Reading an antibody interface, mutation by mutation

The starting design is an antibody Fv directed at an antibiotic biosynthesis monooxygenase from a Rhodospirillaceae bacterium. All structures and outcomes here reflect a computer's prediction of the interface, and none was measured in a laboratory.

Target: MYVAINRFKIILGRENDFEKIWHGRDIHLDKVPGFIEFHLLKSKNNAKHALYTSQSTWISEDDFSNWTKSDSFRQAHKGADRHSDIYLGHPKFEGFEVIM

Starting design: VH: EVQLQQSGPELVQPGASVKISCKTSGYEKTVNFRHWVKQSHGKSLEWIGGIVLAVGVASYKQSFKDKATLTVDKSSSTAYMELNSLTSEDSAVYYCATLSSEYWGQGTLVTVSA VL: DILLTQSPAILSVSPGERVSFSCRASQSVFFLLHWFQQRINGSPRLLIEYAQFPVSGIPSRFSGSGSGTDFTLTINSVESEDIADYYCQQTLEDPLTFGSGTKLEIK

Here is the predicted structure of the unmutated complex.
């Protein structure tokens, strides 16, 4: 079982705008082979930014990797510059094997 | 279409400072982030840092923290990079680019005379 | 810092040939690898984002593949306007880093 996360640093005061993007986004992950679940997580703000984490869980790393090569992935990641006004840089990605 | 227009070439003496501008123009309304990239003659591209235009928050590669200062003029949608204490090693073309790097400025040649 | 190693340094091919550019990362960058073209006296031009997705306006002869540490840019049938330097870039972590580049020459 594999977990993929992206950490987003958001400009303070723009939290609602970020959350609206995700609530309005059609992720279409429920139809992707090997997809298990998705959560958008919010951390406590610090003095410099708001922090969010998207978390997706997959049967295997290969299933996640196949998704990143799909049209589904392309559609989910289109137009990065279109929303650049709320982000403090690139999202930070990490992948994890579930061991327990 | 988004266009990034940079200020013109600079010929300067060692120890001086320069301030390079990067102005957004065109149809796109919300291109809010600028990367800055150095390219020495015949060499690869080196990321310097980035800045968010709306709030003026900057981040830097560690080796550039004492060399470069990134600022913005929000009213004109212009990002700036100031390079201080120039040496011949700072002679390069400097680019600005958008967050996704889909749009690049034309580059600004900085030449530090020996 | 994540080191990106491009090979070979120079590719010399005839028009119409298929050519491949290699980029290897010092650690996994997953899918966060991008390809750029830079013609002489030109600015870098984004070709491929997220390892395999051509950006709008890029000729169909360009394609990308790979994940993890090994990535390939391919030109299916080289044209004279493809004479340029080609760079890979990772966006997994700061500082963002570029490869050393591969120069494409036409015989």
């Amino acid at each position: 079982m594999y977990v993929a996360i992206n950490r987003f640093k958001i400009i303070l005061g723009r939290e609602n705008d970020f959350e609206k993007i995700w609530h309005g986004r059609d992720i279409h992950l429920d139809k992707v082979p090997g997809f298990i679940e998705f959560h958008l997580l919010k951390s406590k703000n610090n003095a410099k930014h708001a922090l969010y984490t998207s978390q997706s869980t997959w049967i295997s790393e290969d299933d996640f990797s196949n998704w990143t090569k799909s049209d589904s992935f392309r559609q989910a990641h289109k137009g990065a510059d279109r929303h650049s006004d709320i982000y403090l840089g690139h999202p930070k990605f990490e992948g994890f094997e579930v061991i327990m | 279409e988004v266009q990034l227009q940079q200020s013109g070439p600079e010929l300067v003496q060692p120890g001086a400072s320069v301030k390079i501008s990067c102005k957004t123009s065109g149809y796109e309304k919300t291109v809010n982030f600028r990367h800055w990239v150095k390219q020495s003659h015949g060499k690869s591209l080196e990321w310097i840092g980035g800045i968010v235009l709306a709030v003026g928050v900057a981040s830097y590669k560690q080796s550039f923290k004492d060399k470069a200062t990134l600022t913005v003029d929000k009213s004109s949608s212009t990002a700036y990079m100031e390079l201080n204490s120039l040496t011949s090693e700072d002679s390069a073309v400097y680019y600005c680019a958008t967050l996704s790097s889909e749009y690049w400025g034309q580059g600004t040649l900085v030449t530090v005379s020996a | 810092d994540i080191l990106l190693t491009q090979s070979p340094a120079i590719l010399s091919v005839s028009p119409g040939e298929r050519v491949s550019f290699s980029c290897r990362a010092s650690q996994s960058v997953f899918f966060l690898l991008h390809w750029f073209q830079q013609r002489i006296n030109g600015s870098p031009r984004l070709l491929i984002e997220y390892a395999q997705f051509p950006v709008s306006g890029i000729p169909s002869r360009f394609s990308g593949s790979g994940s993890g540490t090994d990535f390939t840019l391919t030109i299916n049938s080289v044209e004279s306007e493809d004479i340029a330097d080609y760079y890979c870039q990772q966006t997994l972590e700061d500082p963002l880093t570029f490869g050393s580049g591969t120069k494409l020459e036409i015989k």

Binder residues are always marked heavy or light, and unmarked residues belong to the target. Numbering runs sequentially along each chain and follows no antibody scheme.

The heavy chain sits along the target's Asp81 to His90 stretch, with heavy CDR3 hydrogen bonding to Asp81. The light chain covers the helical residues from Phe64 to His77 and reaches strand residue Phe93, beside which light Asp94 forms a salt bridge with Lys92. Each step mutates the template, meaning the best design so far.

What happens with heavy Phe33Met/Ser100Asp and light Leu92Asn? Heavy Phe33 rests on Gly89, heavy Ser100 hydrogen bonds to Asp81, and light Leu92 lies against Phe93. Predicted binding is about the same, so the template stays. Heavy Met33 still meets Gly89 and light Asn92 adds a hydrogen bond to the Phe93 backbone, but heavy CDR3 loses its bonds to Asp81, perhaps through repulsion between aspartates. Gains and losses may cancel.

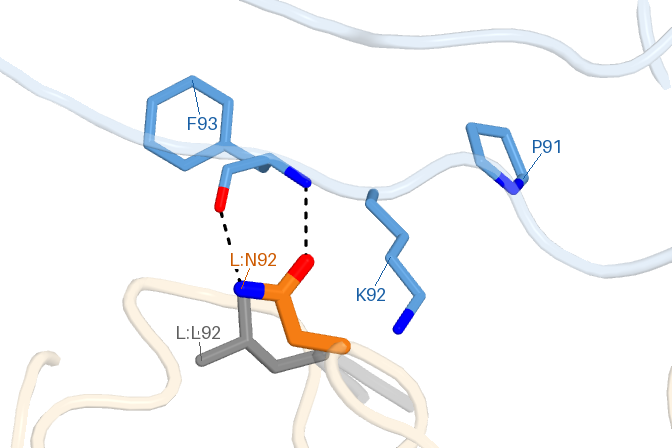
Light Leu92Asn beside Lys92 and Phe93, with the old side chain gray, the new one orange and target residues blue. Here and below, any dashes link polar atoms that lie close in one sampled model; the discussion ignores those that don't recur across predictions.

What about trimming two threonines with heavy Thr98Ser and light Thr91Ser? The first hydrogen bonds to Asp81, and the second touches His90. The complex is predicted to be about as stable as before. Heavy Ser98 keeps the bond, while light Ser91 lets go of His90, suggesting that neither methyl group matters much.

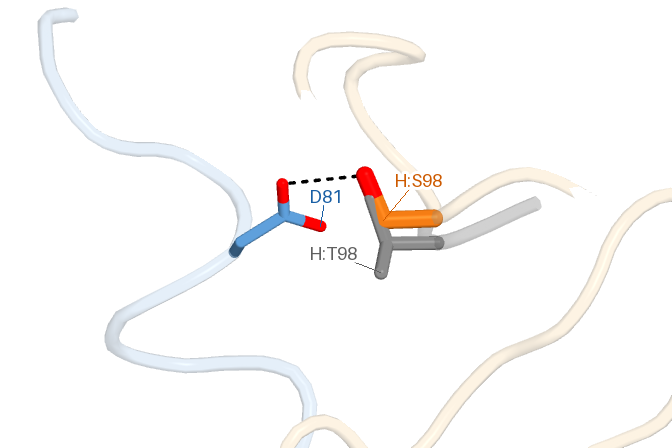
Heavy Thr98Ser beside Asp81.

How does light Gln52Val fare? This CDR2 glutamine lies against Lys69 and hydrogen bonds to its backbone. Predicted binding is stronger, and the variant becomes the template. Valine gives up the bond but keeps the packing. A compact nonpolar group may suit the lysine's hydrocarbon stem, with less flexibility to lose on binding.

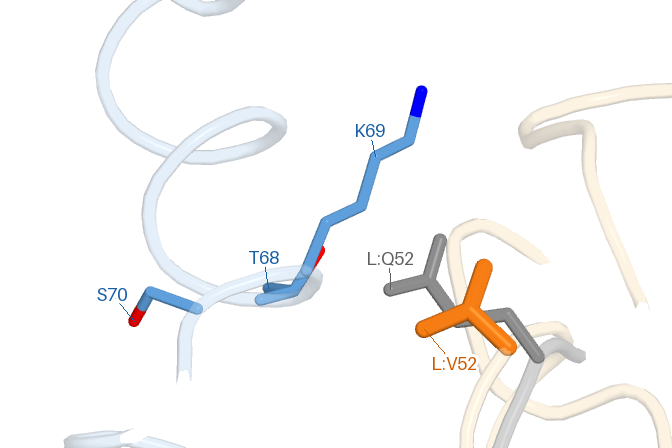
Light Gln52Val beside Thr68, Lys69 and Ser70.

Next door, what does light Phe53Tyr do? The phenylalanine nestles among Thr68, Lys69, Ser70, Phe73 and Arg74. The mutation is predicted to destabilize the complex and is dropped. Tyrosine gains hydrogen bonds to the backbone of Thr68, Lys69 and Ser70, though it no longer packs against Ser70. The bonds may not repay the cost of fitting a longer side chain and stripping water from its hydroxyl.

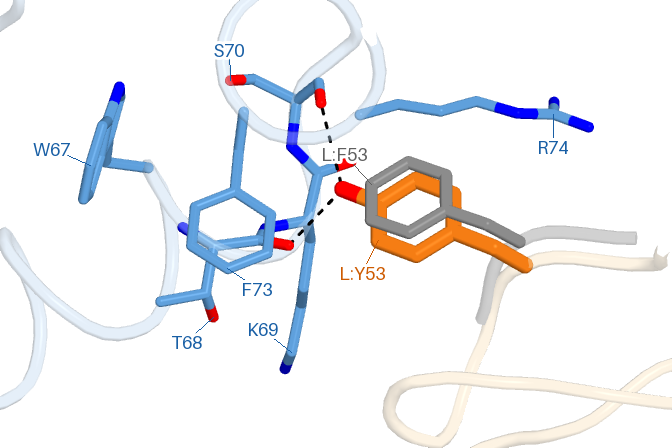
Light Phe53Tyr among Thr68, Lys69, Ser70, Phe73 and Arg74.

What follows from heavy Thr30Gln/Leu99Tyr with light Phe53Val? Heavy Thr30 grazes Ser84 and Asp85, heavy Leu99 lies across Ser84, Gly89 and His90, and light Phe53 occupies its helical niche. Predicted binding is far weaker. Heavy Gln30 makes only faint contact, heavy Tyr99 meets Ala80, Ser84 and His90, and light Val53 retains only Arg74. The emptied niche is a plausible cause, though no mutation is isolated.

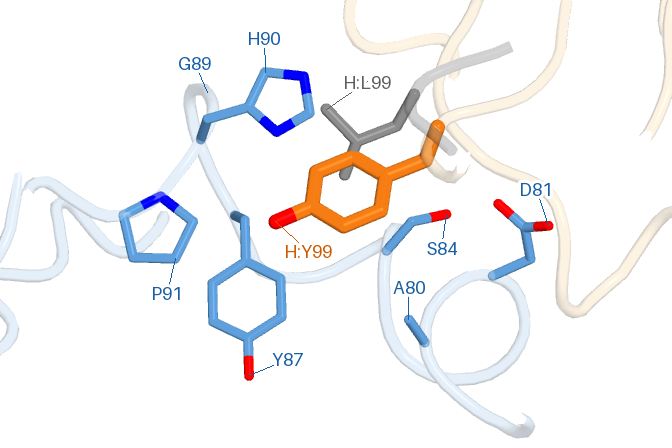
Heavy Leu99Tyr near Ala80, Asp81, Ser84 and His90.

How does the interface respond to light Phe31Lys/Leu92Phe? Light Phe31 in CDR1 sits against Phe64, Thr68, Phe73 and Phe93, and light Leu92 also touches Phe93. Predicted binding falls sharply, and the antibody has no reliable placement. A charge among three aromatic rings is probably costly, although the larger residue at light 92 could also crowd the site.

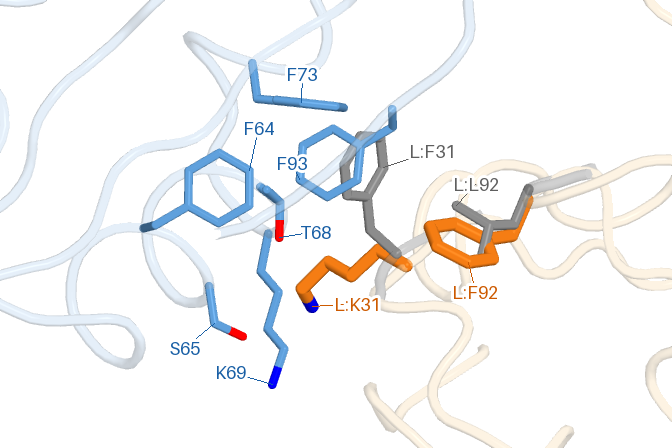
Light Phe31Lys/Leu92Phe overlaid on the template's pose, near Phe64, Phe73 and Phe93.

What comes of heavy Val31Lys/Ala54Val/Thr98Leu with light Phe31Pro? Heavy Val31 and heavy Ala54 just brush Ser84 and Ile11 respectively, heavy Thr98 bonds to Asp81, and light Phe31 fills the aromatic patch. The set is predicted to destabilize the complex severely, leaving its geometry uncertain. Losing the light 31 ring is again a suspect, but any of the other mutations could contribute.

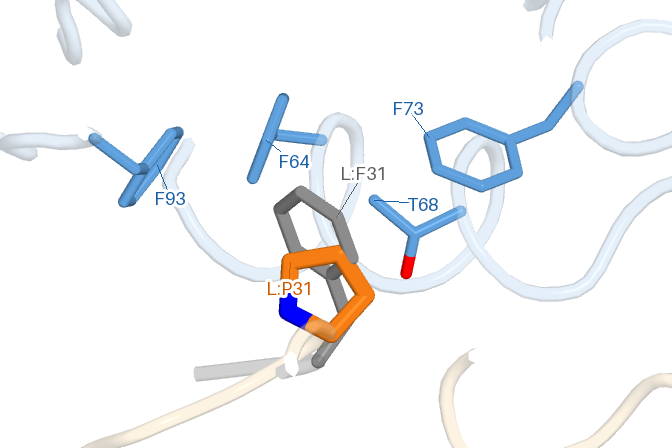
Light Phe31Pro overlaid on the template's pose, near Phe64, Thr68, Phe73 and Phe93.

What is the effect of heavy Tyr27Trp/Val55Trp/Leu99Asn with light Pro54Trp? Heavy Tyr27 has no stable contact, heavy Val55 skims Ile11 and Leu88, heavy Leu99 covers Ser84, Gly89 and His90, and the light Pro54 backbone bonds to Arg74. Predicted binding is much weaker, with no trustworthy arrangement of the partners. Three tryptophans may be too bulky, and asparagine offers less nonpolar surface than leucine.

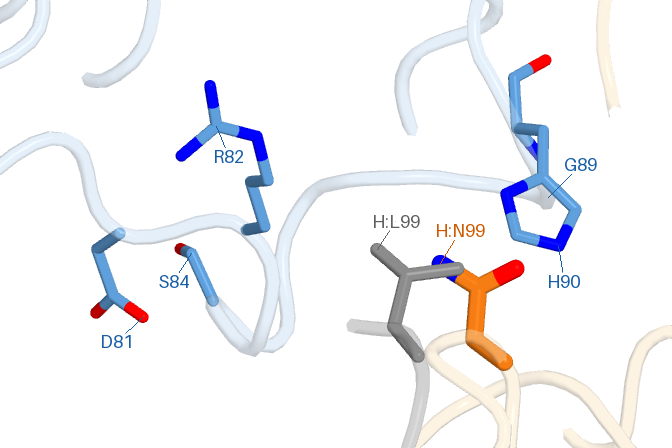
Heavy Leu99Asn near Asp81, Ser84, Gly89 and His90.

Where do heavy Glu102Arg and light Tyr50Asn lead? The glutamate sits near the like-charged Asp81, and the tyrosine leans on Phe73. The pair is predicted to destabilize the complex greatly. Heavy Arg102 forms a salt bridge with Asp81, but light Asn50 hardly reaches Phe73, and heavy-chain hydrogen bonds to Asp81, Ser84 and His90 disappear. Either the lost ring or a disturbance from the arginine could outweigh the new charge pair.

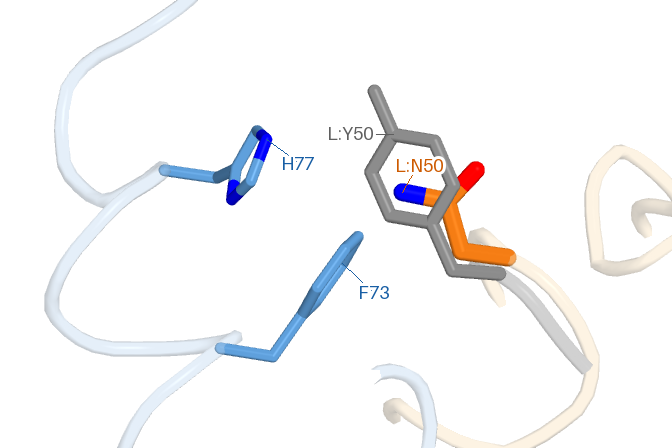
Light Tyr50Asn beside Phe73 and His77.

Does heavy Val31His make a difference? This CDR1 valine has only a glancing contact with Ser84. Predicted binding hardly moves, and the template is retained. Histidine reaches Asp81 and heavy Thr30 meets Arg82, while heavy Thr98 loses its bond to Asp81, apparently an even trade.

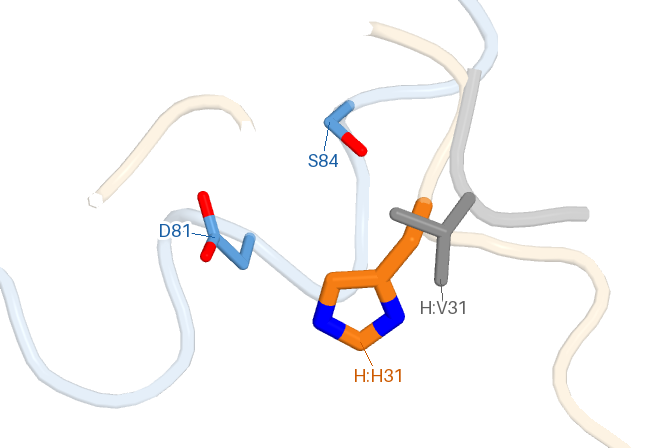
Heavy Val31His beside Asp81 and Ser84.

What about heavy Val31Pro/Thr98Lys/Leu99Ile with light Val52Met? Heavy Val31 grazes Ser84, the heavy Thr98 side chain and heavy Leu99 backbone bond to Asp81, and light Val52 rests on Lys69. Predicted binding is far weaker, and no dependable pose emerges. Altering two adjacent CDR3 residues might reshape that loop, but the cause cannot be assigned.

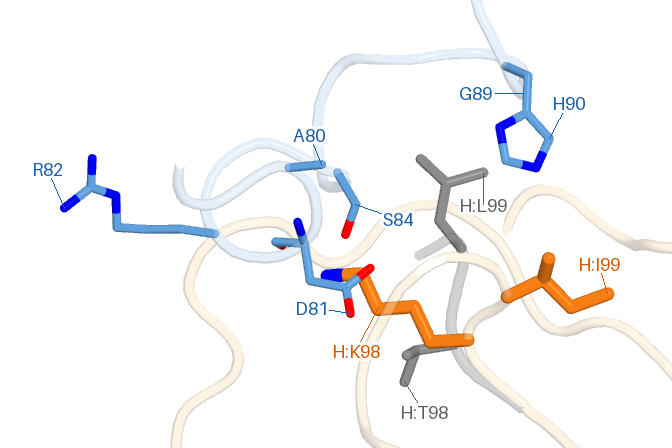
Heavy Leu99Ile/Thr98Lys overlaid on the template's pose, near Asp81, Ser84 and His90.

How does heavy Lys29Pro/Leu99Tyr play out? The lysine only skims Arg82, while the leucine covers Ser84, Gly89 and His90 and makes backbone bonds to Asp81 and His90. The pair is predicted to stabilize the complex and joins the template. Heavy Pro29 settles against Arg82, His83 and Asp85 and bonds through its backbone to Ser84, while heavy Tyr99 contacts Ser84, Tyr87 and His90. Proline may stiffen CDR1, and the broader packing seems to outweigh lost bonds to Asp81. Heavy Tyr99 also appeared in a much poorer variant, so its companions evidently matter.

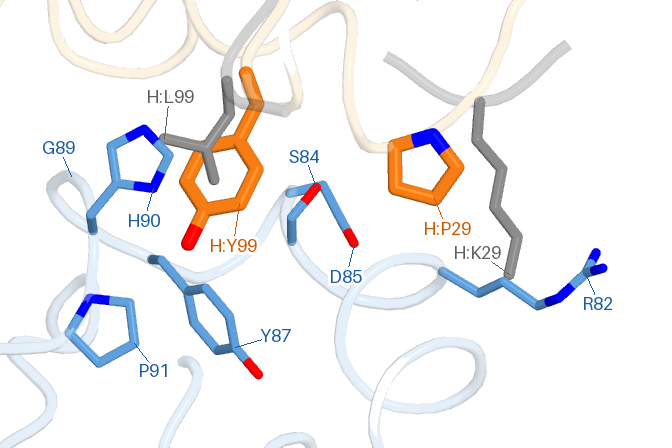
Heavy Leu99Tyr/Lys29Pro along Arg82, Ser84, Asp85, Tyr87 and His90.

What results from heavy Thr30Ser with light Phe30His/Phe31Tyr? The heavy Thr30 backbone bonds to Ser84, light Phe30 touches Phe93 and Gly95, and light Phe31 occupies the aromatic patch. Predicted binding is essentially unchanged, so none is adopted. Heavy Ser30 keeps the bond, light His30 holds only Phe93, and light Tyr31 preserves its packing while bonding to Asn6. Retaining rings probably preserves the fit.

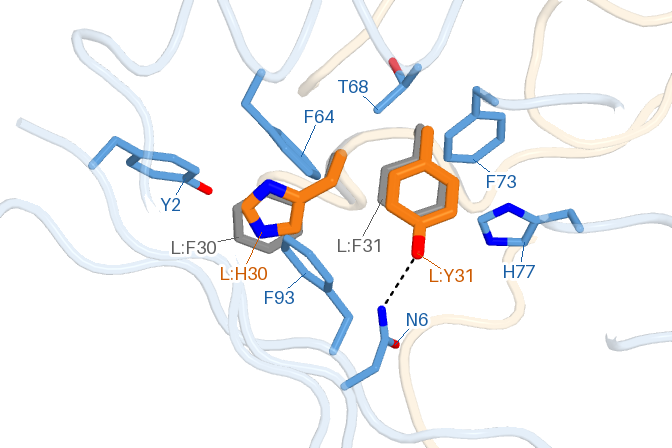
Light Phe31Tyr/Phe30His near Asn6, Phe64, Phe73 and Phe93.

What does light Phe53His do on its own? The phenylalanine still contacts Thr68, Lys69, Ser70, Phe73 and Arg74. Predicted stability stays level, and the template stands. Histidine packs against Lys69, Phe73 and Arg74 and bonds to the Thr68 backbone, although heavy Pro29 loses its packing. This smaller ring may fit a polar group in more easily than tyrosine does.

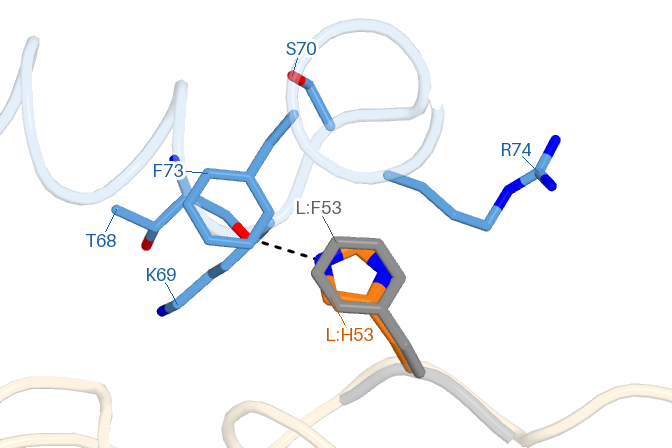
Light Phe53His among Thr68, Lys69, Phe73 and Arg74.

How do heavy Tyr27Leu/Val55Glu and light Leu32Ile/Asp94Ser fare? Heavy Tyr27 brushes Asp85, heavy Val55 meets Ile11, light Leu32 meets Phe93, and light Asp94 now only grazes Lys92. Predicted binding is weaker. Heavy Leu27 and light Ser94 have no lasting contacts, while light Ile32 keeps Phe93. Heavy Glu55 puts a charge against nonpolar Ile11, which may be unfavorable, as may removing the acid near Lys92.

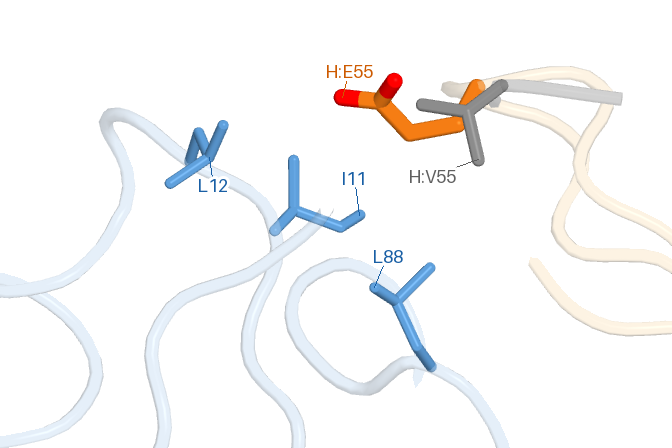
Heavy Val55Glu near Ile11 and Leu88.

What happens with heavy Asn32Leu/Val55Leu and light Glu49Asp? Heavy Asn32 lies against Asp85 and bonds to its backbone, heavy Val55 touches Ile11, and framework residue light Glu49 is near the like-charged Asp81. The set is predicted to destabilize the complex markedly. Heavy Leu32 keeps the packing without the bond, heavy Leu55 shifts to Leu88, and light Asp49 is out of contact. Placing leucine against an acid may be part of the cost. Heavy Pro29 also loses its packing, but that happened without penalty with light Phe53His.

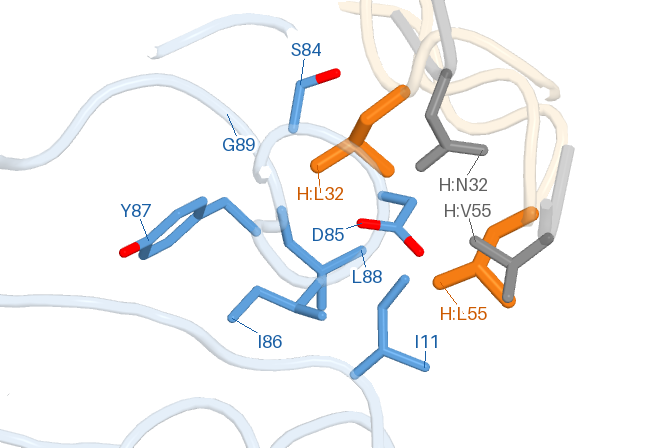
Heavy Asn32Leu/Val55Leu near Ile11, Asp85 and Leu88.

What comes of heavy Phe33Tyr/Ser101Phe with light Phe31Tyr/Phe53His? Heavy Phe33 rests on Gly89, heavy Ser101 has no regular partner, and the light phenylalanines fill the aromatic patch and helical niche. Predicted binding is stronger, and all four enter the template. Heavy Tyr33 and light Tyr31 keep the old contacts, light His53 bonds to the Thr68 backbone, and heavy Phe101 stays clear of the target. Heavy Tyr99 gains a bond to the Gly89 backbone. Both light mutations appeared in neutral steps, so the gain may come from the heavy pair or the combination.

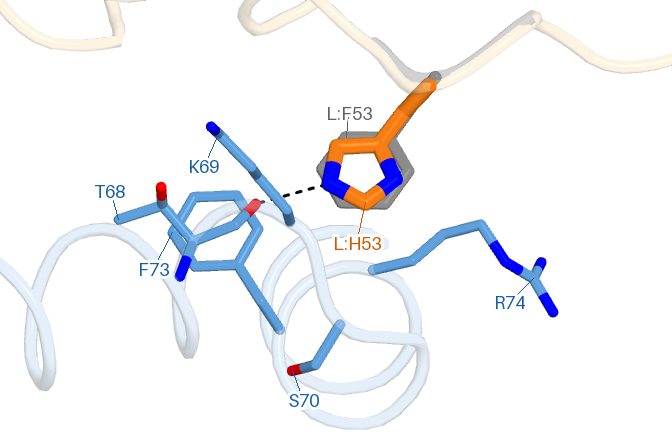
Light Phe53His beside Thr68, Lys69, Phe73 and Arg74.

And heavy Thr30Ser with light Phe30His/Leu96Ser? The heavy Thr30 backbone bonds to Ser84, light Phe30 touches Phe93, and light Leu96 by now has no persistent contact. These mutations are predicted to stabilize the complex and are carried forward. Heavy Ser30 and light His30 keep those contacts, and light Ser96 makes none. At His90, heavy Tyr33 gains packing while heavy His35 loses a hydrogen bond. The contacts do not clearly explain the gain.

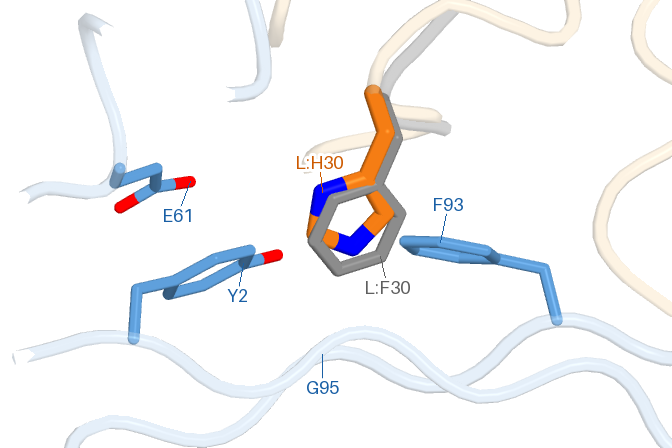
Light Phe30His near Phe93 and Gly95.

This template is the best design overall, with a confidently modelled interface and predicted binding far stronger than at the start. It carries heavy Lys29Pro/Thr30Ser/Phe33Tyr/Leu99Tyr/Ser101Phe and light Phe30His/Phe31Tyr/Gln52Val/Phe53His/Leu96Ser.

Final design: VH: EVQLQQSGPELVQPGASVKISCKTSGYEPSVNYRHWVKQSHGKSLEWIGGIVLAVGVASYKQSFKDKATLTVDKSSSTAYMELNSLTSEDSAVYYCATYSFEYWGQGTLVTVSA VL: DILLTQSPAILSVSPGERVSFSCRASQSVHYLLHWFQQRINGSPRLLIEYAVHPVSGIPSRFSGSGSGTDFTLTINSVESEDIADYYCQQTLEDPSTFGSGTKLEIK

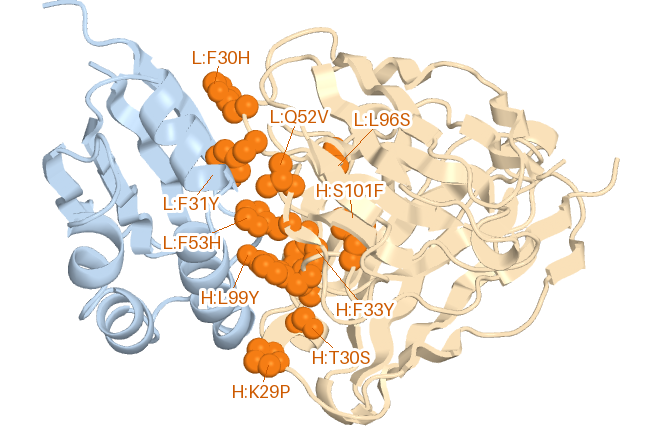
The final complex, with the target pale blue, the binder pale orange and side chains that differ from the start as orange spheres.

On the light chain, the predictions favor phenylalanine or tyrosine at 31 against Phe64, Phe73 and Phe93, phenylalanine or histidine at 53 between Lys69 and Arg74, and valine over glutamine at 52. The best design also keeps light Tyr50 on Phe73 and light Asp94 paired with Lys92. On the heavy chain, they favor Pro29 together with Tyr99, gripping the Arg82 to His90 stretch, with polar heavy Asn32 at Asp85 and a ring at heavy 33 over Gly89.

The predictions argue against tyrosine at light 53. Less certainly, since these came in groups, they disfavor removing the rings at light 31, 50 or 53, putting a charge against Ile11, or adding several bulky residues at once. Close packing appears to count for more here than an extra hydrogen bond or salt bridge, and the best design does without the original hydrogen bonds to Asp81.